# Nanobody variants against an archaeal peptidyl-tRNA hydrolase

The target was a peptidyl-tRNA hydrolase from Archaea: MTMVMVTRRDLKLSVGKLAAQCGHAVMECALRAKKEIPRSLEKYRREGARKIVLTVKNLKDLELLYDQVQGYGMICHLVRDAGHTEIPSGTVTVLGIGPASRKEIDKFTSELQLH

The starting nanobody, numbered sequentially along its chain, was: EVQLVESGGGLVQPGGSLTLSCAASGSISSFNIMAWYRQAPGKKRELVAGIFSDGGISYMDSVKGRFTISRDNAKNSVYLQMNSLRAEDTAVYYCAAILFKGKDLTAYWGQGTLVTVSS

Predicted structure:
């Protein structure tokens, strides 16, 4: 089991901001998993709650990835910034995916670059 | 670097059927995902169905059970069988080829084919 956070290279977020945005993605994915796939979430946690941060070029690519993951039926969440001095309010920053089996998540992410 | 050409759109009555085709100028087996998207006037483009290189298939909820995506690698073609059509299925339908390569996610789009569902 793994969880992936996909970030945007074009935003150039500070380390602290990026960490907070990834934290939002993890929280929302875990809350959805608790409601929808609680046994899989428990397995994910028992296995060490593995997390990987990847990148795509821009918003367009992130939204394409989101469409495909959501259409496949995998747990996912698009994080929107709540308004901060670094970027405009409502900006999509991170896509959270999972927790899911490595085989399933690799269909979307195996070729993407690490952050 | 690949060109996609959609065909099969047209006018159809509610409850009717259409088959959309997408012909690629090159091998479709090299793409990670072949997909159909649609865009109705004044709405965002939305994923309709996707087919993965390993045979996995996805559908949006509103078309599940009514639409079937398929591919023929020998003909470099992707199809969307649309049954039990409704007025809300009226849109321009686009074929997309999606490749994950290196740092980049790349999408190639066709020009679209119009489907109108009307009495």
């Amino acid at each position: 089991m793994t969880m992936v956070m996909v970030t945007r290279r074009d935003l150039k977020l500070s380390v602290g901001k990026l960490a907070a945005q990834c934290g939002h993605a993890v929280m929302e994915c875990a809350l959805r998993a608790k409601k929808e796939i609680p046994r899989s979430l428990e397995k994910y946690r028992r296995e060490g709650a593995r997390k990987i941060v990847l990148t795509v070029k821009n918003l367009k690519d992130l939204e394409l990835l989101y469409d495909q993951v959501q259409g496949y039926g995998m747990i996912c969440h698009l994080v929107r910034d709540a308004g901060h001095t670094e970027i405009p309010s409502g900006t999509v920053t991170v896509l959270g995916i999972g927790p899911a089996s490595r085989k399933e998540i690799d269909k979307f992410t195996s070729e993407l670059q690490l952050h | 670097e690949v060109q996609l050409v959609e065909s099969g759109g047209g006018l159809v009555q509610p409850g009717g059927s259409l088959t959309l085709s997408c012909a690629a100028s090159g091998s479709i087996s090299s793409f990670n995902i072949m997909a159909w998207y649609r865009q109705a006037p004044g709405k965002k483009r939305e994923l309709v169905a996707g087919i993965f290189s390993d045979g996995g298939i996805s559908y949006m909820d509103s078309v599940k059970g009514r639409f079937t995506i398929s591919r023929d690698n020998a003909k470099n073609s992707v199809y969307l069988q649309m049954n039990s059509l409704r007025a809300e299925d009226t849109a321009v339908y686009y074929c997309a080829a999606i490749l994950f390569k290196g740092k980049d996610l790349t999408a190639y789009w066709g020009q679209g084919t119009l489907v109108t569902v009307s009495s």

Every structure here was predicted, and every outcome was computed from those structures rather than measured.

## CDR3 and the surface around target Leu64 and Gln68

We begin in the binder's CDR3 with p.Ala107Phe, which was predicted to be harmful. Alanine had only grazed target Leu64, whereas the ring lay against both Asp61 and Leu64 on that helix. Binder Leu105 lost its own contact with Leu64, so the added bulk may have displaced a useful neighbour.

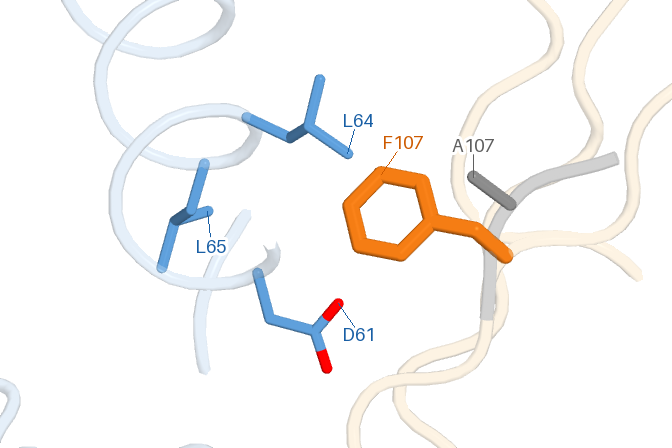
The change p.Ala107Phe is shown beside target Asp61, Leu64 and Leu65, with the old side chain gray, the new one orange and target residues blue. These views use one predicted model apiece and draw its polar contacts as dashes; the text goes by what most predictions agree on, which may be fewer bonds.

The next candidate, p.Phe100Asp + p.Asp104Pro, was predicted to be damaging. In CDR3, Phe100 had rested on target Phe108, but aspartate found no stable partner. Proline touched target Glu111 and gave up Asp104's salt bridge to target Arg9. Either loss could have mattered.

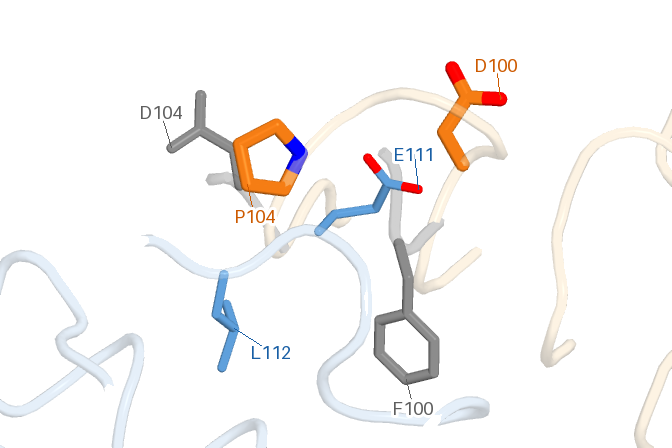
The pair p.Phe100Asp + p.Asp104Pro appears near target Glu111 and Leu112, with the old binder superimposed on the new pose.

For p.Ile33Asp + p.Ile98Asn, the predicted effect was severely damaging. These isoleucines, in CDR1 and CDR3, had both leaned on target Gln68. The variant could not be placed reliably, so lost hydrophobic packing was only a plausible explanation.

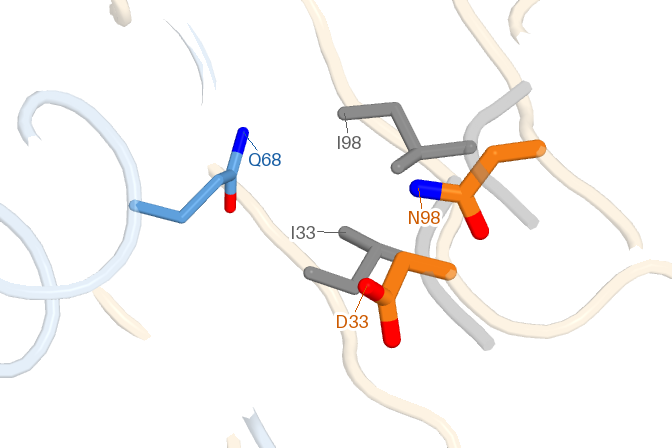
The p.Ile33Asp + p.Ile98Asn variant is overlaid on the earlier pose at target Gln68.

Back in CDR3, p.Leu105His was predicted to be harmful. Leucine had covered target Asp61 and Leu64; histidine kept Asp61 but exchanged Leu64 for Val56, and binder Asp104 lost its salt bridge. A polar ring probably suited this largely greasy patch less well.

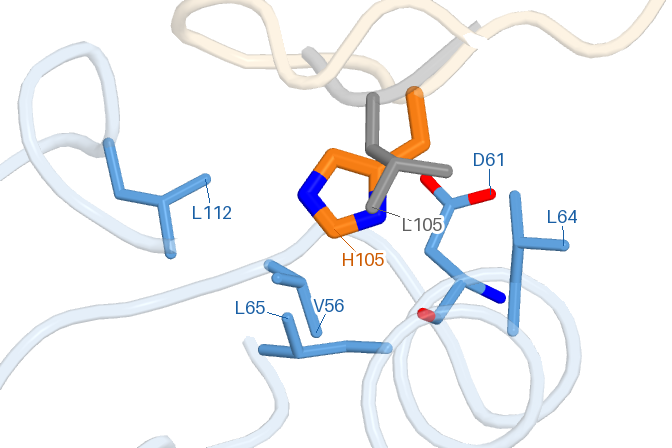
Target Val56, Asp61 and Leu64 are shown around p.Leu105His.

## CDR3 and the target's C-terminal end

Trimming a side chain with p.Phe100Ala was predicted to be damaging. Alanine touched target Glu111, but the contact with target Phe108 disappeared. A methyl group apparently could not replace the packing between two aromatic rings.

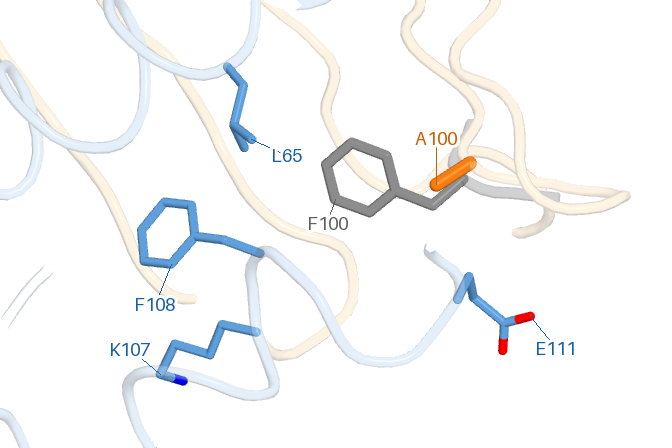
The change p.Phe100Ala is shown with target Leu65, Phe108 and Glu111.

The candidate p.Lys103His was predicted to be tolerated, with no advantage. Like lysine, histidine lay against Gln113 in the target's terminal loop. It added a hydrogen bond to the backbone of target Glu111, which brought no evident return.

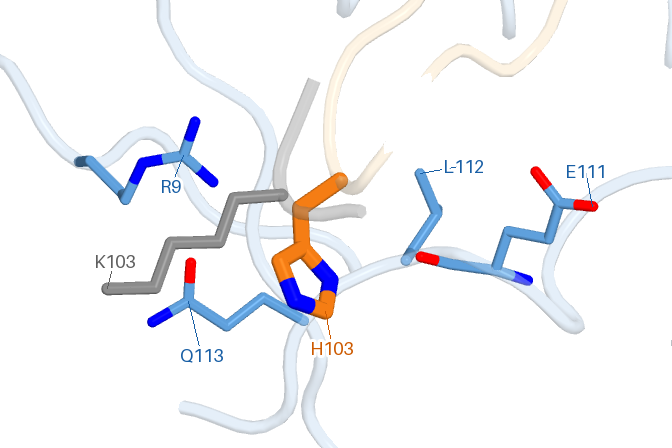
Target Arg9, Glu111 and Gln113 appear beside p.Lys103His.

At the same position, p.Lys103Arg was predicted to be harmless. Arginine preserved the positive charge and the contact with target Gln113, while its backbone hydrogen-bonded to those of target Glu111 and Gln113. Extra bonds again failed to improve on the start.

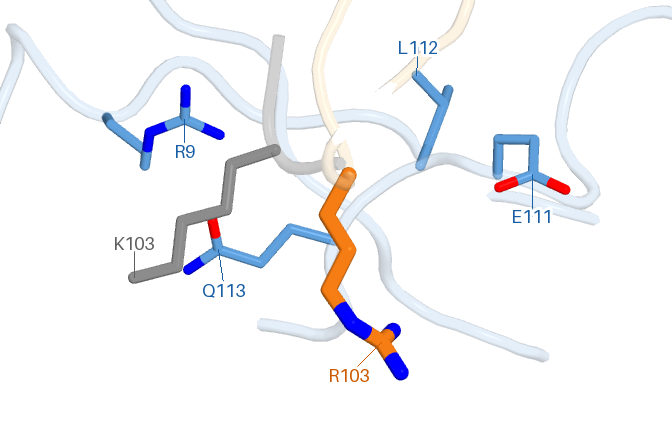
The change p.Lys103Arg is drawn with target Arg9, Glu111 and Gln113.

Then came p.Phe100Glu, which was predicted to be tolerated. Glutamate left target Phe108, hydrogen-bonded to the target backbone at Thr109 and Glu111, and touched Leu112. Its reach may have let it compensate where alanine could not, although two framework contacts with target Gln68 were lost. The start remained the best design so far.

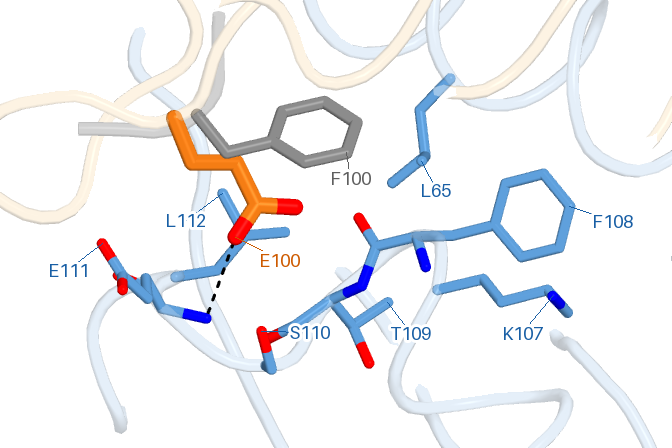
Target Phe108, Thr109, Glu111 and Leu112 are shown around p.Phe100Glu.

With p.Lys103Thr, the predicted effect was advantageous. Threonine retained target Gln113, added Arg9, Thr55 and Val56, and formed a backbone hydrogen bond with Lys57. Binder Gly102 also paired with the backbone of target Glu111, though binder Asp104 lost its salt bridge. A shorter side chain perhaps let the loop settle closer. This became the best design so far.

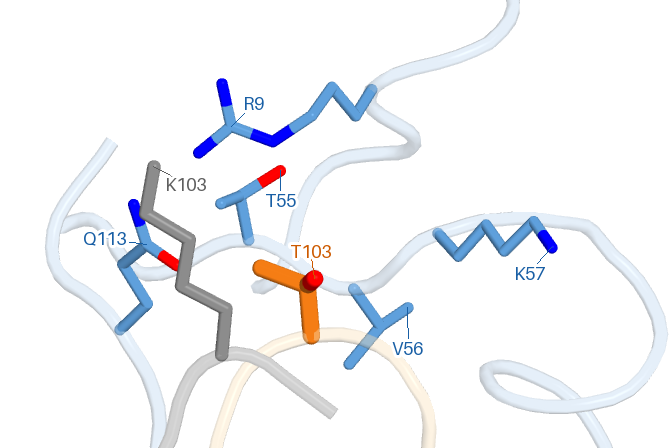
The change p.Lys103Thr appears among target Arg9, Thr55, Val56, Lys57 and Gln113.

## CDR2, CDR1 and the target's helices

On that background, p.Gly56Asp was predicted to be helpful. This CDR2 glycine had lacked a consistent partner. Aspartate hydrogen-bonded to target Tyr72 and formed a salt bridge with target Lys107, so its carboxylate seemed well matched to a neighbouring donor and positive charge. The change was carried forward alongside Thr103.

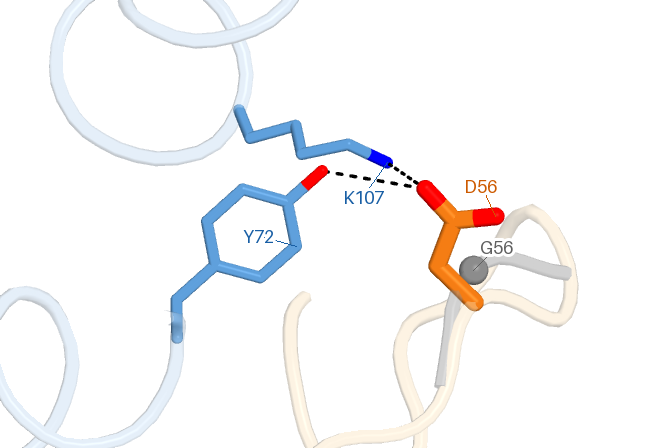
Target Tyr72 and Lys107 are shown with p.Gly56Asp.

The pair p.Ile33Arg + p.Asp56Ser was predicted to be tolerated, but the nanobody sat differently. Binder residue 33 exchanged target Gln68 for salt bridges with Glu63 and Asp67, while residue 56 left target Tyr72 and Lys107 to hydrogen-bond with Lys60. One polar network apparently substituted for another, and the pair was not kept.

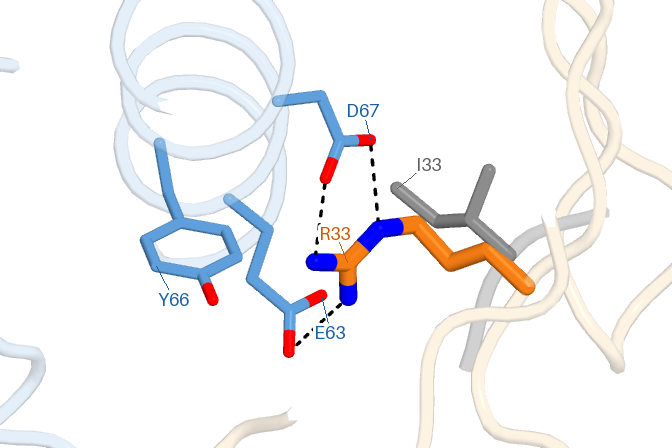
The change p.Ile33Arg appears with target Glu63, Tyr66 and Asp67, with the old binder superimposed on the new pose.

## Along the CDR3 loop

The candidate p.Lys101Phe + p.Leu105Tyr was predicted to be severely harmful. Lys101 had only brushed target Glu111 and Leu112, whereas Leu105 had nestled against target Val56, Asp61 and Leu64. No dependable pose emerged. Tyrosine may have fitted poorly, as histidine seemed to, but the two changes could not be separated.

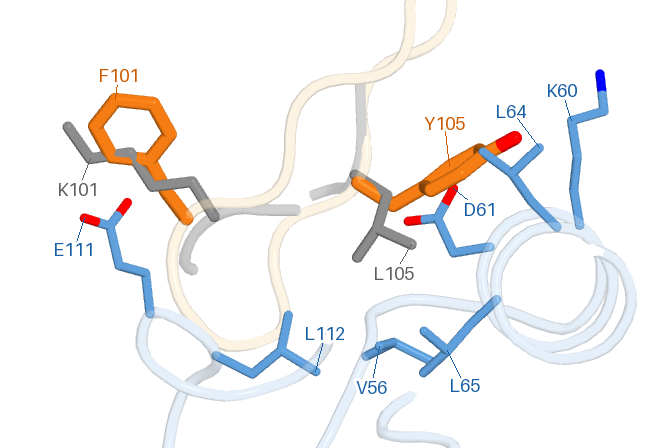
The p.Lys101Phe + p.Leu105Tyr variant is overlaid on the earlier pose near target Asp61, Leu64, Glu111 and Leu112.

On its own, p.Ile98Ser was predicted to be highly damaging. Isoleucine had spanned target Leu64 and Gln68, while serine offered just a hydrogen bond to Gln68. Despite contacts gained elsewhere, nonpolar bulk against this helix appeared hard to replace.

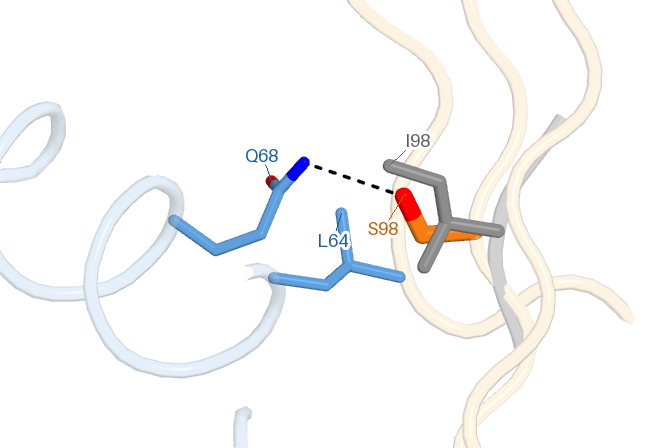
Target Leu64 and Gln68 are drawn beside p.Ile98Ser.

Next, p.Gly102Phe was predicted to be harmful. Glycine's backbone hydrogen bond to target Glu111 gave way to a glancing contact, and binder Thr103 lost its backbone bond to target Lys57. The ring may have disturbed the shape of the loop.

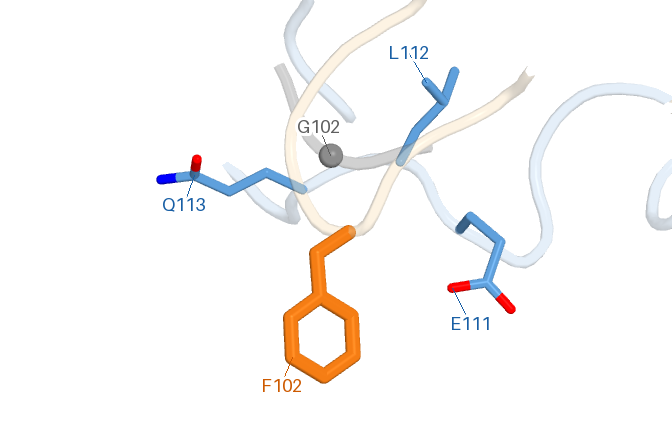
The change p.Gly102Phe is shown with target Glu111, Leu112 and Gln113.

For p.Gly102Ile, the predicted effect was severely damaging. Isoleucine kept the backbone bond to target Glu111 and added one to Gln113, yet binder Thr103 lost its bond to target Lys57 and its packing against Arg9 and Gln113. Both replacements thus unsettled the neighbouring residue, suggesting that the loop needed glycine's small size or flexibility.

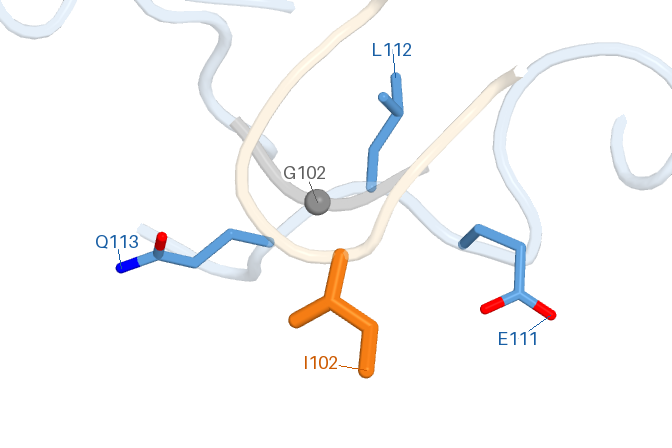
Target Glu111, Leu112 and Gln113 appear beside p.Gly102Ile.

## CDR2 and CDR3 together

Combining p.Asp54Tyr + p.Phe100Thr was predicted to be harmful. Tyrosine forfeited Asp54's salt bridge to target Lys107 and found no lasting contact. Threonine touched target Leu112, where phenylalanine had covered Leu65, Gln68 and Phe108. Lost charge pairing, lost packing or both could have been responsible.

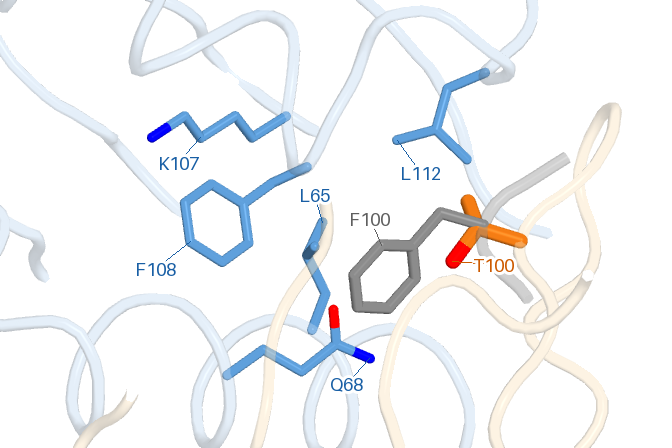
The change p.Phe100Thr is drawn with target Leu65, Gln68, Phe108 and Leu112.

The candidate p.Tyr59Phe + p.Thr103Gly was predicted to be advantageous, and it was kept. Either ring at binder position 59 only skimmed target Gly71. Glycine traded threonine's contacts for backbone hydrogen bonds with target Glu111 and Gln113. Binder Gly102 and Leu105 each lost a backbone bond, while Leu47, Asp56 and Ser58 gained packing. A more flexible loop may have eased the fit, though neither change was tested alone.

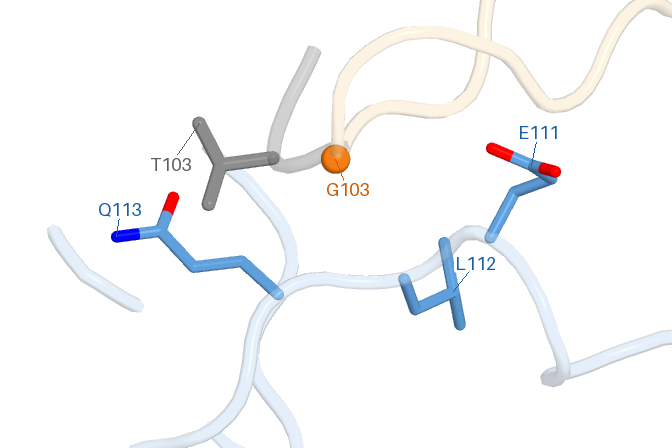
The change p.Thr103Gly appears with target Glu111, Leu112 and Gln113, with the old binder superimposed on the new pose.

## The whole interface

The best design overall carried p.Gly56Asp + p.Tyr59Phe + p.Lys103Gly, a combination predicted to be strongly advantageous over the start, with a confidently modelled interface. Its sequence was: EVQLVESGGGLVQPGGSLTLSCAASGSISSFNIMAWYRQAPGKKRELVAGIFSDGDISFMDSVKGRFTISRDNAKNSVYLQMNSLRAEDTAVYYCAAILFKGGDLTAYWGQGTLVTVSS

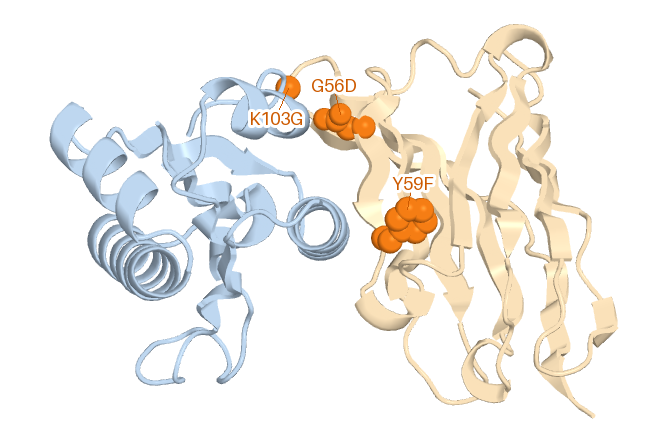
The final complex shows the target in pale blue and the binder in pale orange, with side chains that differ from the start as orange spheres.

So what did this target want? The predictions favored hydrophobic binder side chains against the helix bearing target Leu64 and Gln68, particularly Ile98 and Leu105, accompanied by Ile33 and framework Tyr37, Leu47 and Trp109. In CDR2, they favored negative charge near target Lys107, supplied by Asp54 and Asp56, while binder Phe52 lay against target Tyr72 and Phe108.

In CDR3, they favored reach at position 100, from phenylalanine or glutamate, together with glycine at 102 and a small residue at 103. They argued against small polar residues at 98, polar rings at 105, and bulk at binder positions 102 and 107, even when such changes brought new contacts.